Mutations in an antibody Fv modelled against a Yinghuangia acyl carrier protein

The target is an acyl carrier protein from Yinghuangia, or possibly one domain of it: MNAPFGYEELSSLMKATAGIAADPLEMAANPESSFADFGLDSLGLMAIVAEIEHNYGTPLGPDAENRKSPREFVELVNSQLTSGV

The starting Fv, with its heavy chain (HC) and light chain (LC) each numbered sequentially, is: VH: EVQLQQSGPELVKPGASVKMSCKASGYTFTDHLMHWNKQSHGKSLEWIGYIEPERGSTGYNHKFKGKATLTVDKSSSTAYMDVRTLTSEDSAVYYCGRSSQEGFDYWGQGTTLTVSS VL: DVLMTQTPLSLPVSLGDQASISCRSSQTLSNPIVDAKLEWYLQKPGQSPKLLIYKASNRFSGVPDRFSGSGSGTDFTLKISRVEAEDLGVYYCFQTYKIPDTFGGGTKLEIK

Predicted complex (target, then binder):
Amino acid sequence: MNAPFGYEELSSLMKATAGIAADPLEMAANPESSFADFGLDSLGLMAIVAEIEHNYGTPLGPDAENRKSPREFVELVNSQLTSGV
Amino acid sequence: EVQLQQSGPELVKPGASVKMSCKASGYTFTDHLMHWNKQSHGKSLEWIGYIEPERGSTGYNHKFKGKATLTVDKSSSTAYMDVRTLTSEDSAVYYCGRSSQEGFDYWGQGTTLTVSS
Amino acid sequence: DVLMTQTPLSLPVSLGDQASISCRSSQTLSNPIVDAKLEWYLQKPGQSPKLLIYKASNRFSGVPDRFSGSGSGTDFTLKISRVEAEDLGVYYCFQTYKIPDTFGGGTKLEIK
């Protein structure tokens, strides 16, 4: 996964991993919306976390699956991408 | 300094199971995935799978699903691999490897498993 | 599974020669959001493998600049501009783009 990680990247993962078509522009426009508002449940989020961790090579940390909104999740992933330096 | 110290060689009979270990030191164990790779004599490496040490979640090569089981003990910073229902095809050197954003930056020294009747 | 094909299987050289090793994947190892997930490892006799190159072209820390990786899509190359005795061993390419992660068959760099 390349930094920065954004809503386009998240949208692609949601489709590839959970089969959910979520518009990255809608996620960006509604930053307080939850993953549940886009139809992603906790199992789906766990799968996205695992995919990012495998591709990135390092864990996202214990709180990754607890970020219930796309904005919080994107912020977490980006903080992990930069803190590994 | 980072070290991955693997358990010693194993000589076992077909049909048995073996559990080998990979003890990590010199870094925060939960900051890296732990991968396992198999190398049969005179052959290339095969990727077995990985474990994420905080949650215990795993990803397996389908060829090893049901054959190998990956676990961790966070309190001792140790990763384990259990290989069951052994046959001569399981004879190999098994490596643990820590992943980073750059790949497997540290490897254990390898554990030699010999399955012999 | 992504098949990784290395050529040649054996590469005899004299010290000081340039060496070139090819790795071809059965599918593309990247997409618009994931850089090429192609790595190169060297396994010297009696040792564990060690990382040389990641993301197709980035040298890992401490790897001499005589090693260079290149390629994209399905075709990747490792070059050694001037082979030294410490470079002898077996080179593996490795993809982590799609589970199961897969190694190439290896290329043995050895003295003529």
């Amino acid at each position: 996964m390349n930094a920065p990680f954004g809503y386009e990247e998240l949208s692609s993962l949601m489709k590839a991993t959970a089969g959910i078509a979520a518009d990255p522009l809608e996620m960006a426009a509604n930053p307080e919306s939850s993953f549940a508002d886009f139809g992603l449940d906790s199992l789906g989020l766990m799968a996205i976390v695992a995919e990012i961790e495998h591709n990135y090579g390092t864990p996202l940390g214990p709180d990754a699956e607890n970020r219930k909104s796309p904005r919080e999740f994107v912020e977490l992933v980006n903080s992990q991408l930069t803190s590994g330096v | 300094e980072v070290q991955l110290q693997q358990s010693g060689p194993e000589l076992v009979k077909p049909g048995a199971s073996v559990k080998m270990s990979c003890k990590a030191s010199g870094y925060t164990f939960t900051d890296h995935l732990m991968h396992w790779n198999k190398q049969s004599h005179g052959k290339s490496l095969e990727w077995i799978g990985y474990i994420e040490p905080e949650r215990g979640s795993t990803g397996y090569n389908h060829k090893f699903k049901g054959k190998a089981t990956l676990t961790v003990d966070k309190s001792s910073s140790t990763a384990y691999m259990d290989v069951r229902t052994l046959t001569s095809e399981d004879s190999a050197v098994y490596y643990c490897g820590r992943s980073s954003q750059e790949g497997f930056d540290y490897w254990g020294q390898g554990t030699t498993l010999t399955v012999s009747s | 599974d992504v098949l990784m094909t290395q050529t040649p299987l054996s590469l005899p050289v004299s010290l000081g020669d340039q060496a070139s090793i090819s790795c071809r994947s059965s599918q593309t190892l990247s997409n618009p959001i994931v850089d090429a997930k192609l790595e190169w490892y060297l396994q010297k006799p009696g040792q564990s493998p060690k990382l040389l190159i990641y993301k197709a072209s980035n040298r890992f820390s401490g790897v001499p600049d005589r090693f260079s990786g290149s390629g994209s899509g399905t075709d990747f190359t490792l070059k050694i501009s001037r082979v030294e005795a410490e470079d002898l061993g077996v080179y593996y390419c490795f993809q982590t783009y799609k589970i199961p992660d897969t190694f190439g068959g290896g290329t043995k760099l050895e003295i003529k």

All structures and binding effects are computed rather than measured, and may be mistaken.

The first variant combines HC D31W with LC T96L and D101L. HC D31 in CDR-H1 grazes target T58 and P59. In CDR-L3, LC T96 grazes target H54 and N55, while LC D101 hydrogen-bonds to H54 and rests against it. After these mutations, the Fv is predicted to hold the target far more loosely than the template (the best design so far, here the starting Fv). No reliable pose emerges. Leucine cannot replace the hydrogen bond to H54, a plausible cost, though any of the three changes could be responsible.

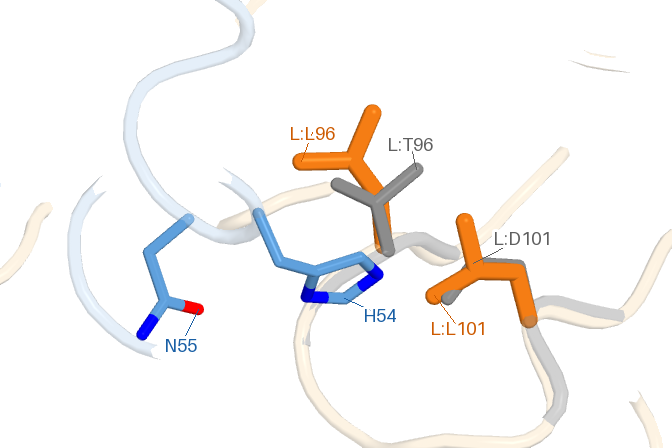
LC D101L and T96L near target H54 and N55, with the variant overlaid on the template's pose (old side chains gray, new ones orange, target residues blue). Each close-up shows one of several predicted models, with close polar atoms joined by dashes; some don't hold up in repeat predictions, and the text doesn't count them.

Another variant carries HC D31K, E52Q and Q101R. HC D31 is peripheral, HC E52 in CDR-H2 lies on target P59 close to the like-charged E53, and HC Q101 in CDR-H3 hydrogen-bonds to and contacts target Y56. Modelled against the target, it shows a gain in affinity and becomes the template. HC Q52 now hydrogen-bonds to target E53, HC R101 pairs backbones with Y56 and reaches the backbone of L81, and HC K31 remains marginal. Trading repulsion for a hydrogen bond probably suits this acidic patch, but no mutation is tested alone.

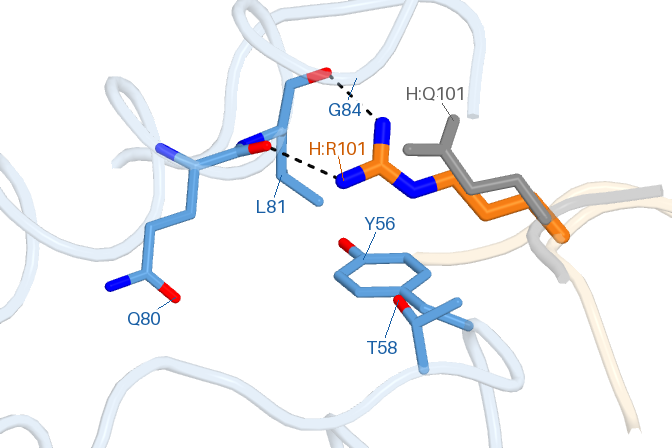
HC Q101R with target Y56, T58 and L81.

HC E54V and R101T alter a CDR-H2 glutamate with no persistent contact and the arginine that engages target Y56 and L81. This variant's predicted binding is judged worse than the template's. HC V54 and P53 settle against target P59, and HC T101 keeps the Y56 contacts but loses the bond to L81. The shorter reach may matter, although the valine could also contribute.

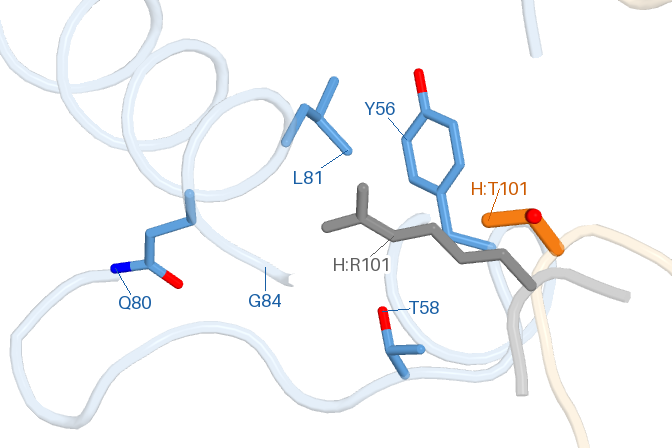
HC R101T with target Y56, T58 and L81.

HC K31R, L33F and R55Y come next. HC K31 skims target T58 and P59, HC L33 in CDR-H1 sits against G57 and P59, and HC R55 in CDR-H2 forms salt bridges with E53 and E65. With these changes, the modelled grip is much looser than the template's, and the Fv has no dependable placement. Tyrosine removes the charge pairing, and phenylalanine may crowd the target loop.

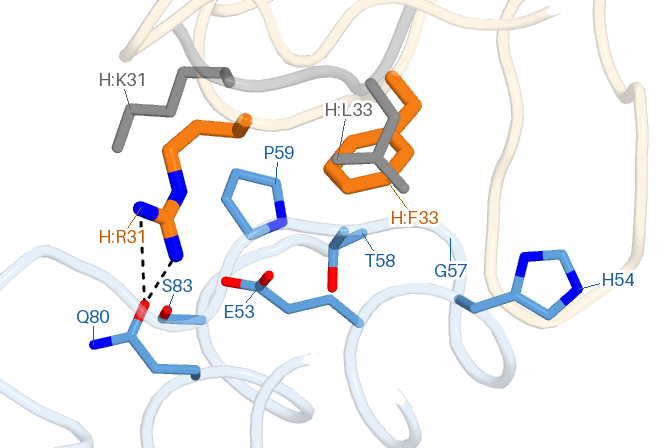
HC L33F and K31R near target G57, T58 and P59.

HC R55I changes only the arginine that bridges target E53 and E65. The calculation returns a loss in affinity. Isoleucine makes no lasting contact, and a new one between HC E54 and target G61 does not compensate. A short hydrophobic side chain appears to be a poor partner for these carboxylates.

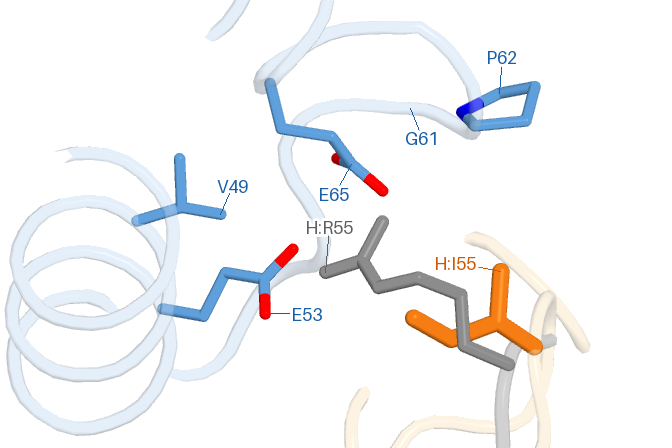
HC R55I with target E53 and E65.

HC Y50P, Q52P and R55G all fall in CDR-H2, where the tyrosine leans on target H54, the glutamine contacts E53 and P59, and the arginine pairs with E53 and E65. Predicted binding is judged far worse, with no trustworthy pose. Three contacting side chains are lost at once, and two prolines and a glycine may also reshape the loop.

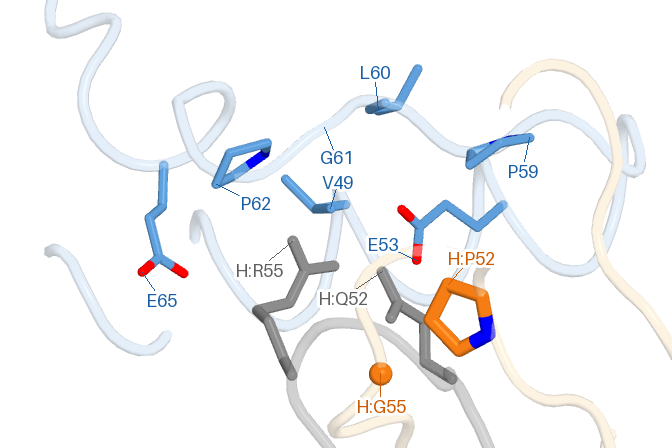
HC Q52P and R55G near target E53, P59 and E65.

HC T30L and K31R replace CDR-H1 residues that only brush target P59 and, for the lysine, T58. After this pair, the Fv is expected to hold on about as tightly as the template, which is retained. Both new side chains stay at the fringe, probably too far out to matter.

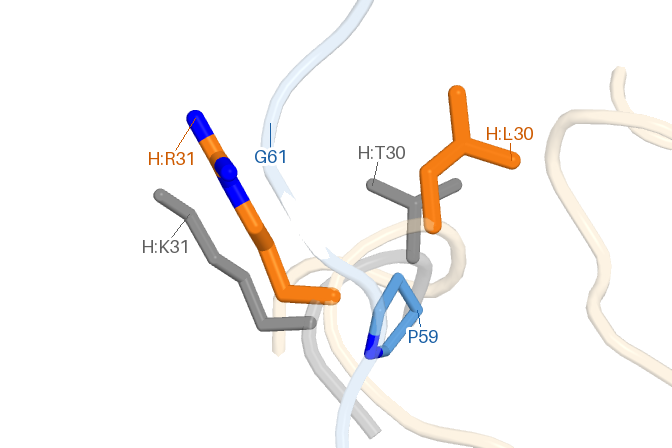
HC K31R and T30L near target P59 and G61.

HC K31R is then combined with HC S99N and LC D35F. The lysine is peripheral, HC S99 in CDR-H3 sits against target G57 and hydrogen-bonds to its backbone, and LC D35 in CDR-L1 hydrogen-bonds to target N2. The computed result is a large loss in affinity, and the pose is unresolved. Since HC K31R was tolerated before, the other two are likelier causes: asparagine may not fit beside G57, and phenylalanine cannot keep the bond to N2.

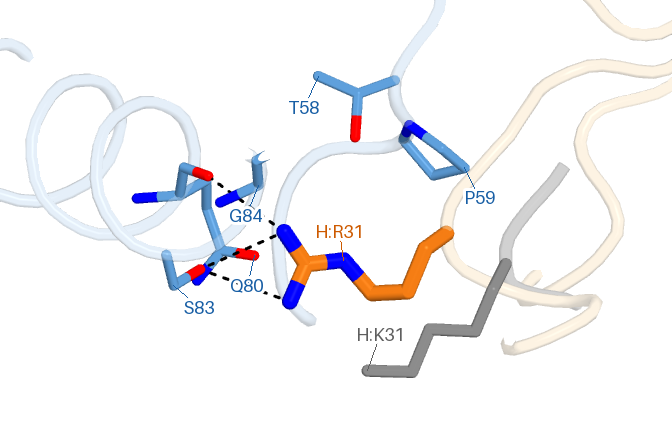
HC K31R near target T58 and P59.

HC S100N and LC Y97L change marginal residues, the serine in CDR-H3 near target Y56, G57 and T58, and the tyrosine in CDR-L3 near target E51. This variant's modelled binding is judged better, and it becomes the template. Neither new side chain makes much contact, with LC L97 now grazing target H54 and N55. CDR-L1, however, gains a hydrogen bond from LC N31 to target N55, and brings LC P32 onto S12 and LC I33 onto Y56. The benefit may therefore be indirect, through the seating of that loop.

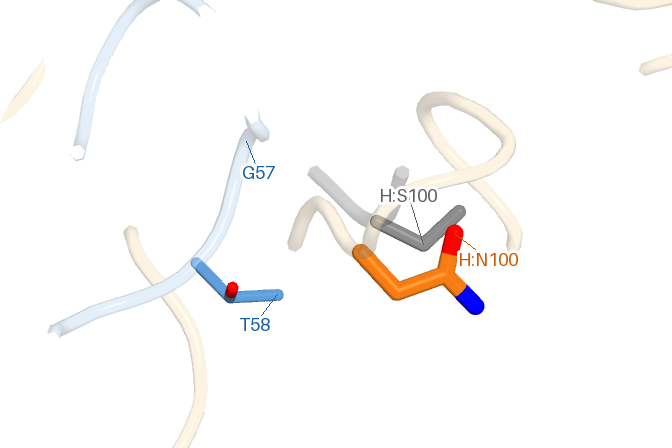
HC S100N beside target G57 and T58.

The following variant has HC R101Y with LC I33W and V34T. The arginine contacts target Y56 and L81, while in CDR-L1 the isoleucine meets L13 and Y56, and the valine N55 and Y56. After these mutations, the predicted hold is about as tight as before, and the template stands. HC Y101 pairs backbones with target Y56 but lacks the L81 contacts, LC W33 spreads over E9, S12 and L13, and LC T34 makes little contact. LC N31 loses its bond to target N55, while HC L33 gains a backbone bond to G57 and LC K37 meets N55. Gains and losses may cancel.

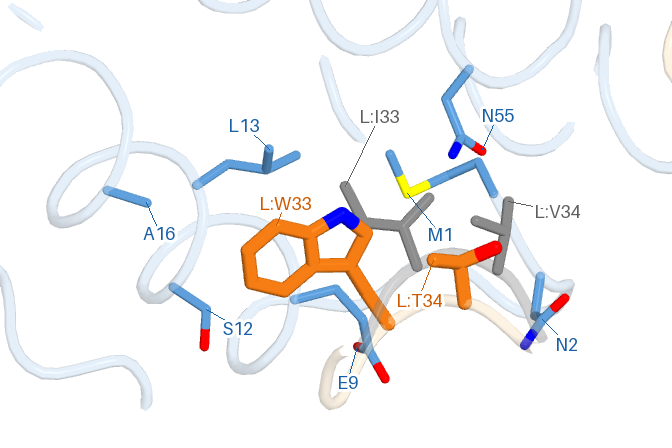
LC I33W and V34T with target E9, S12, L13 and N55.

LC I33F alone replaces the isoleucine lying against target L13 and Y56. Assessed against the target, it gives a predicted loss in affinity. The ring touches target M1, E9 and L13 but leaves Y56, and LC N31, P32 and V34 lose contacts, although HC R101 gains a hydrogen bond to Y56. Phenylalanine seems to unseat CDR-L1. Size alone is an incomplete explanation, since tryptophan was tolerated alongside other changes.

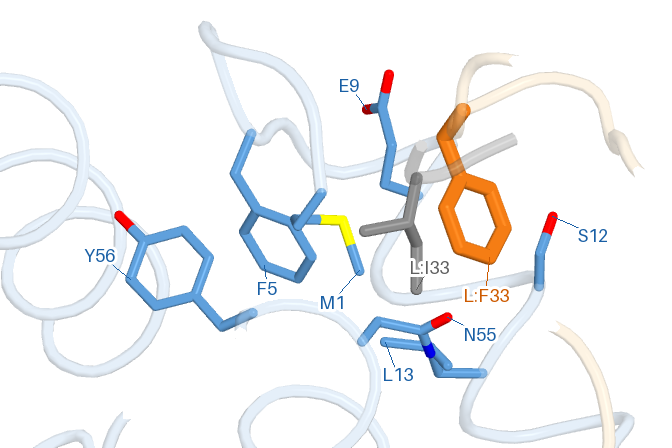
LC I33F with target M1, E9, L13 and Y56.

HC K31F, HC R55H and LC I33M replace, respectively, a fringe lysine near target T58 and P59, the salt-bridge partner of E53, and the isoleucine on L13 and Y56. Computed binding is judged far worse, and no convincing pose is found. Histidine is shorter than arginine and mostly neutral, so a lost salt bridge is one likely contributor.

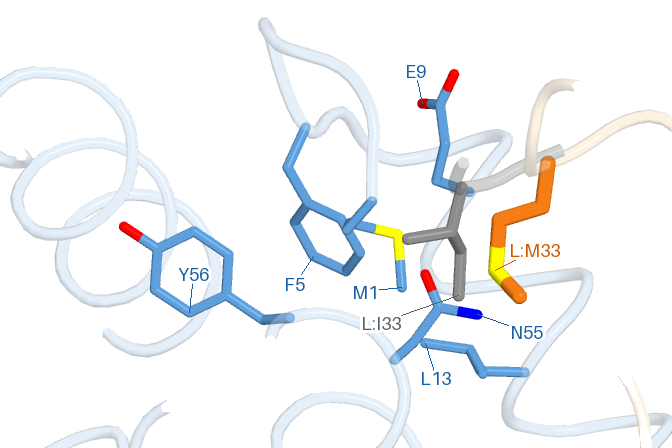
LC I33M near target L13 and Y56.

LC T96R changes a CDR-L3 threonine that scarcely reaches target H54. After this mutation, the Fv is predicted to hold on more tightly, and the variant becomes the template. The arginine lies lightly along target H54 through G57. HC L33 gains a backbone hydrogen bond with G57, and HC E54 meets P59 while approaching the like-charged E53. Arginine makes no firm contact itself, so it may act by adjusting the pose or by complementing the target's net negative charge.

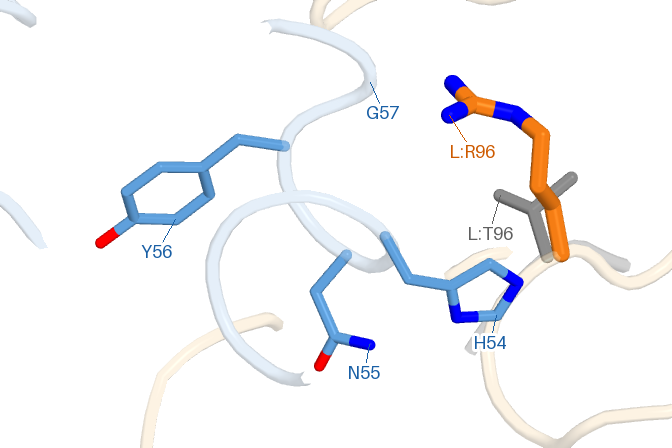
LC T96R with target H54, N55, Y56 and G57.

LC I33F is now paired with LC D101S. In this template the isoleucine nestles among target F5, E9, L13, I52, N55 and Y56, and the aspartate hydrogen-bonds to H54. The model reports a large loss in affinity and cannot place the Fv reliably. Phenylalanine was already unfavorable alone, and serine may be too short to reach H54.

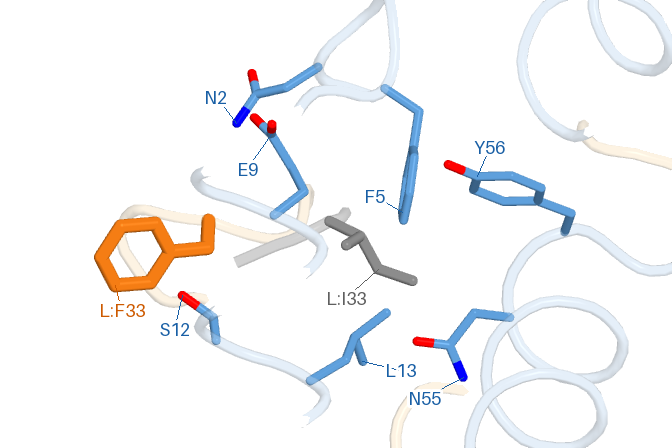
LC I33F near target F5, L13 and Y56, with the variant overlaid on the template's pose.

HC L33I and R55K are combined with LC P32F. The leucine covers target G57, T58 and P59 and bonds to the G57 backbone, the arginine pairs with E53, and the proline rests on S12. This variant's predicted binding is judged far worse. Yet HC I33 keeps the leucine's contacts, HC K55 bridges target E53 and E65, LC F32 touches E9 and S12, and LC R96 bonds to the H54 backbone. A few contacts disappear, including LC I33 with target E9, but they do not readily explain so large a drop.

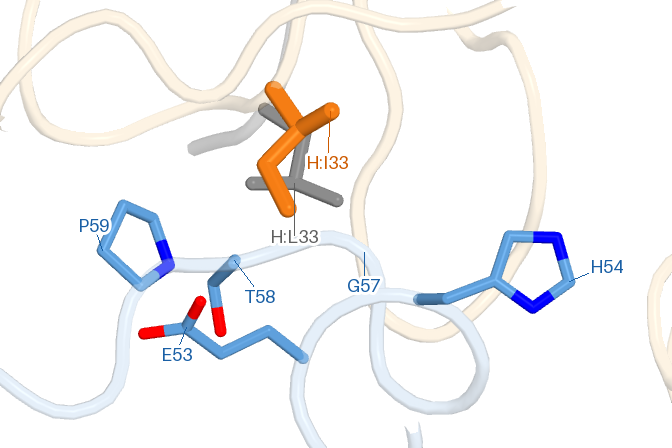
HC L33I with target E53, G57, T58 and P59.

The best design carries HC D31K, E52Q, S100N and Q101R with LC T96R and Y97L. It is predicted to bind far better than the starting Fv, with moderate confidence in the modelled interface.

Its sequence is: VH: EVQLQQSGPELVKPGASVKMSCKASGYTFTKHLMHWNKQSHGKSLEWIGYIQPERGSTGYNHKFKGKATLTVDKSSSTAYMDVRTLTSEDSAVYYCGRSNREGFDYWGQGTTLTVSS VL: DVLMTQTPLSLPVSLGDQASISCRSSQTLSNPIVDAKLEWYLQKPGQSPKLLIYKASNRFSGVPDRFSGSGSGTDFTLKISRVEAEDLGVYYCFQRLKIPDTFGGGTKLEIK

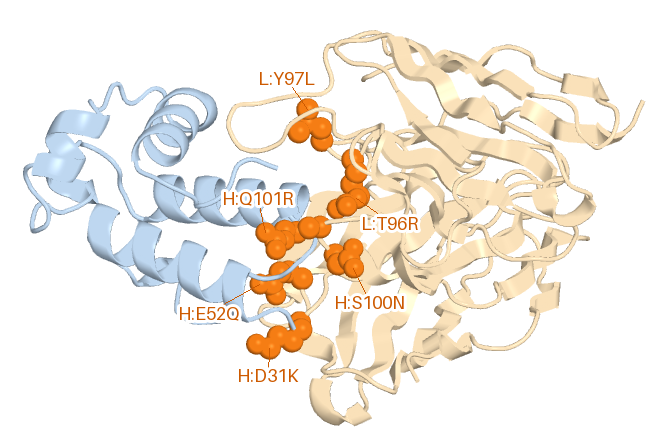
The final complex, with the target pale blue, the Fv pale orange and side chains that differ from the start as orange spheres.

The predictions favor a binder centered on target E53 through P59. Acidic E53 is best met by neutral, polar glutamine at HC 52 and arginine at HC 55. The G57 to P59 loop takes leucine at HC 33 and a small hydrogen-bonding serine at HC 99, while arginine at HC 101 spans Y56 and L81, though tyrosine there is tolerated in one combination. Target H54 is held by HC Y50, LC I99 and the hydrogen-bonding LC D101, and N55 by LC N31, K37 and L97. Aliphatic LC I33 suits the largely hydrophobic patch of F5, L13, I52 and Y56. Arginine at LC 96 is favored despite little direct contact, as is HC N100 paired with LC L97.

The clearest changes to avoid are isoleucine at HC 55 and phenylalanine at LC 33. Every variant replacing HC R55, HC L33, HC S99 or LC D101 is predicted to bind worse, although most of that evidence comes from combined mutations.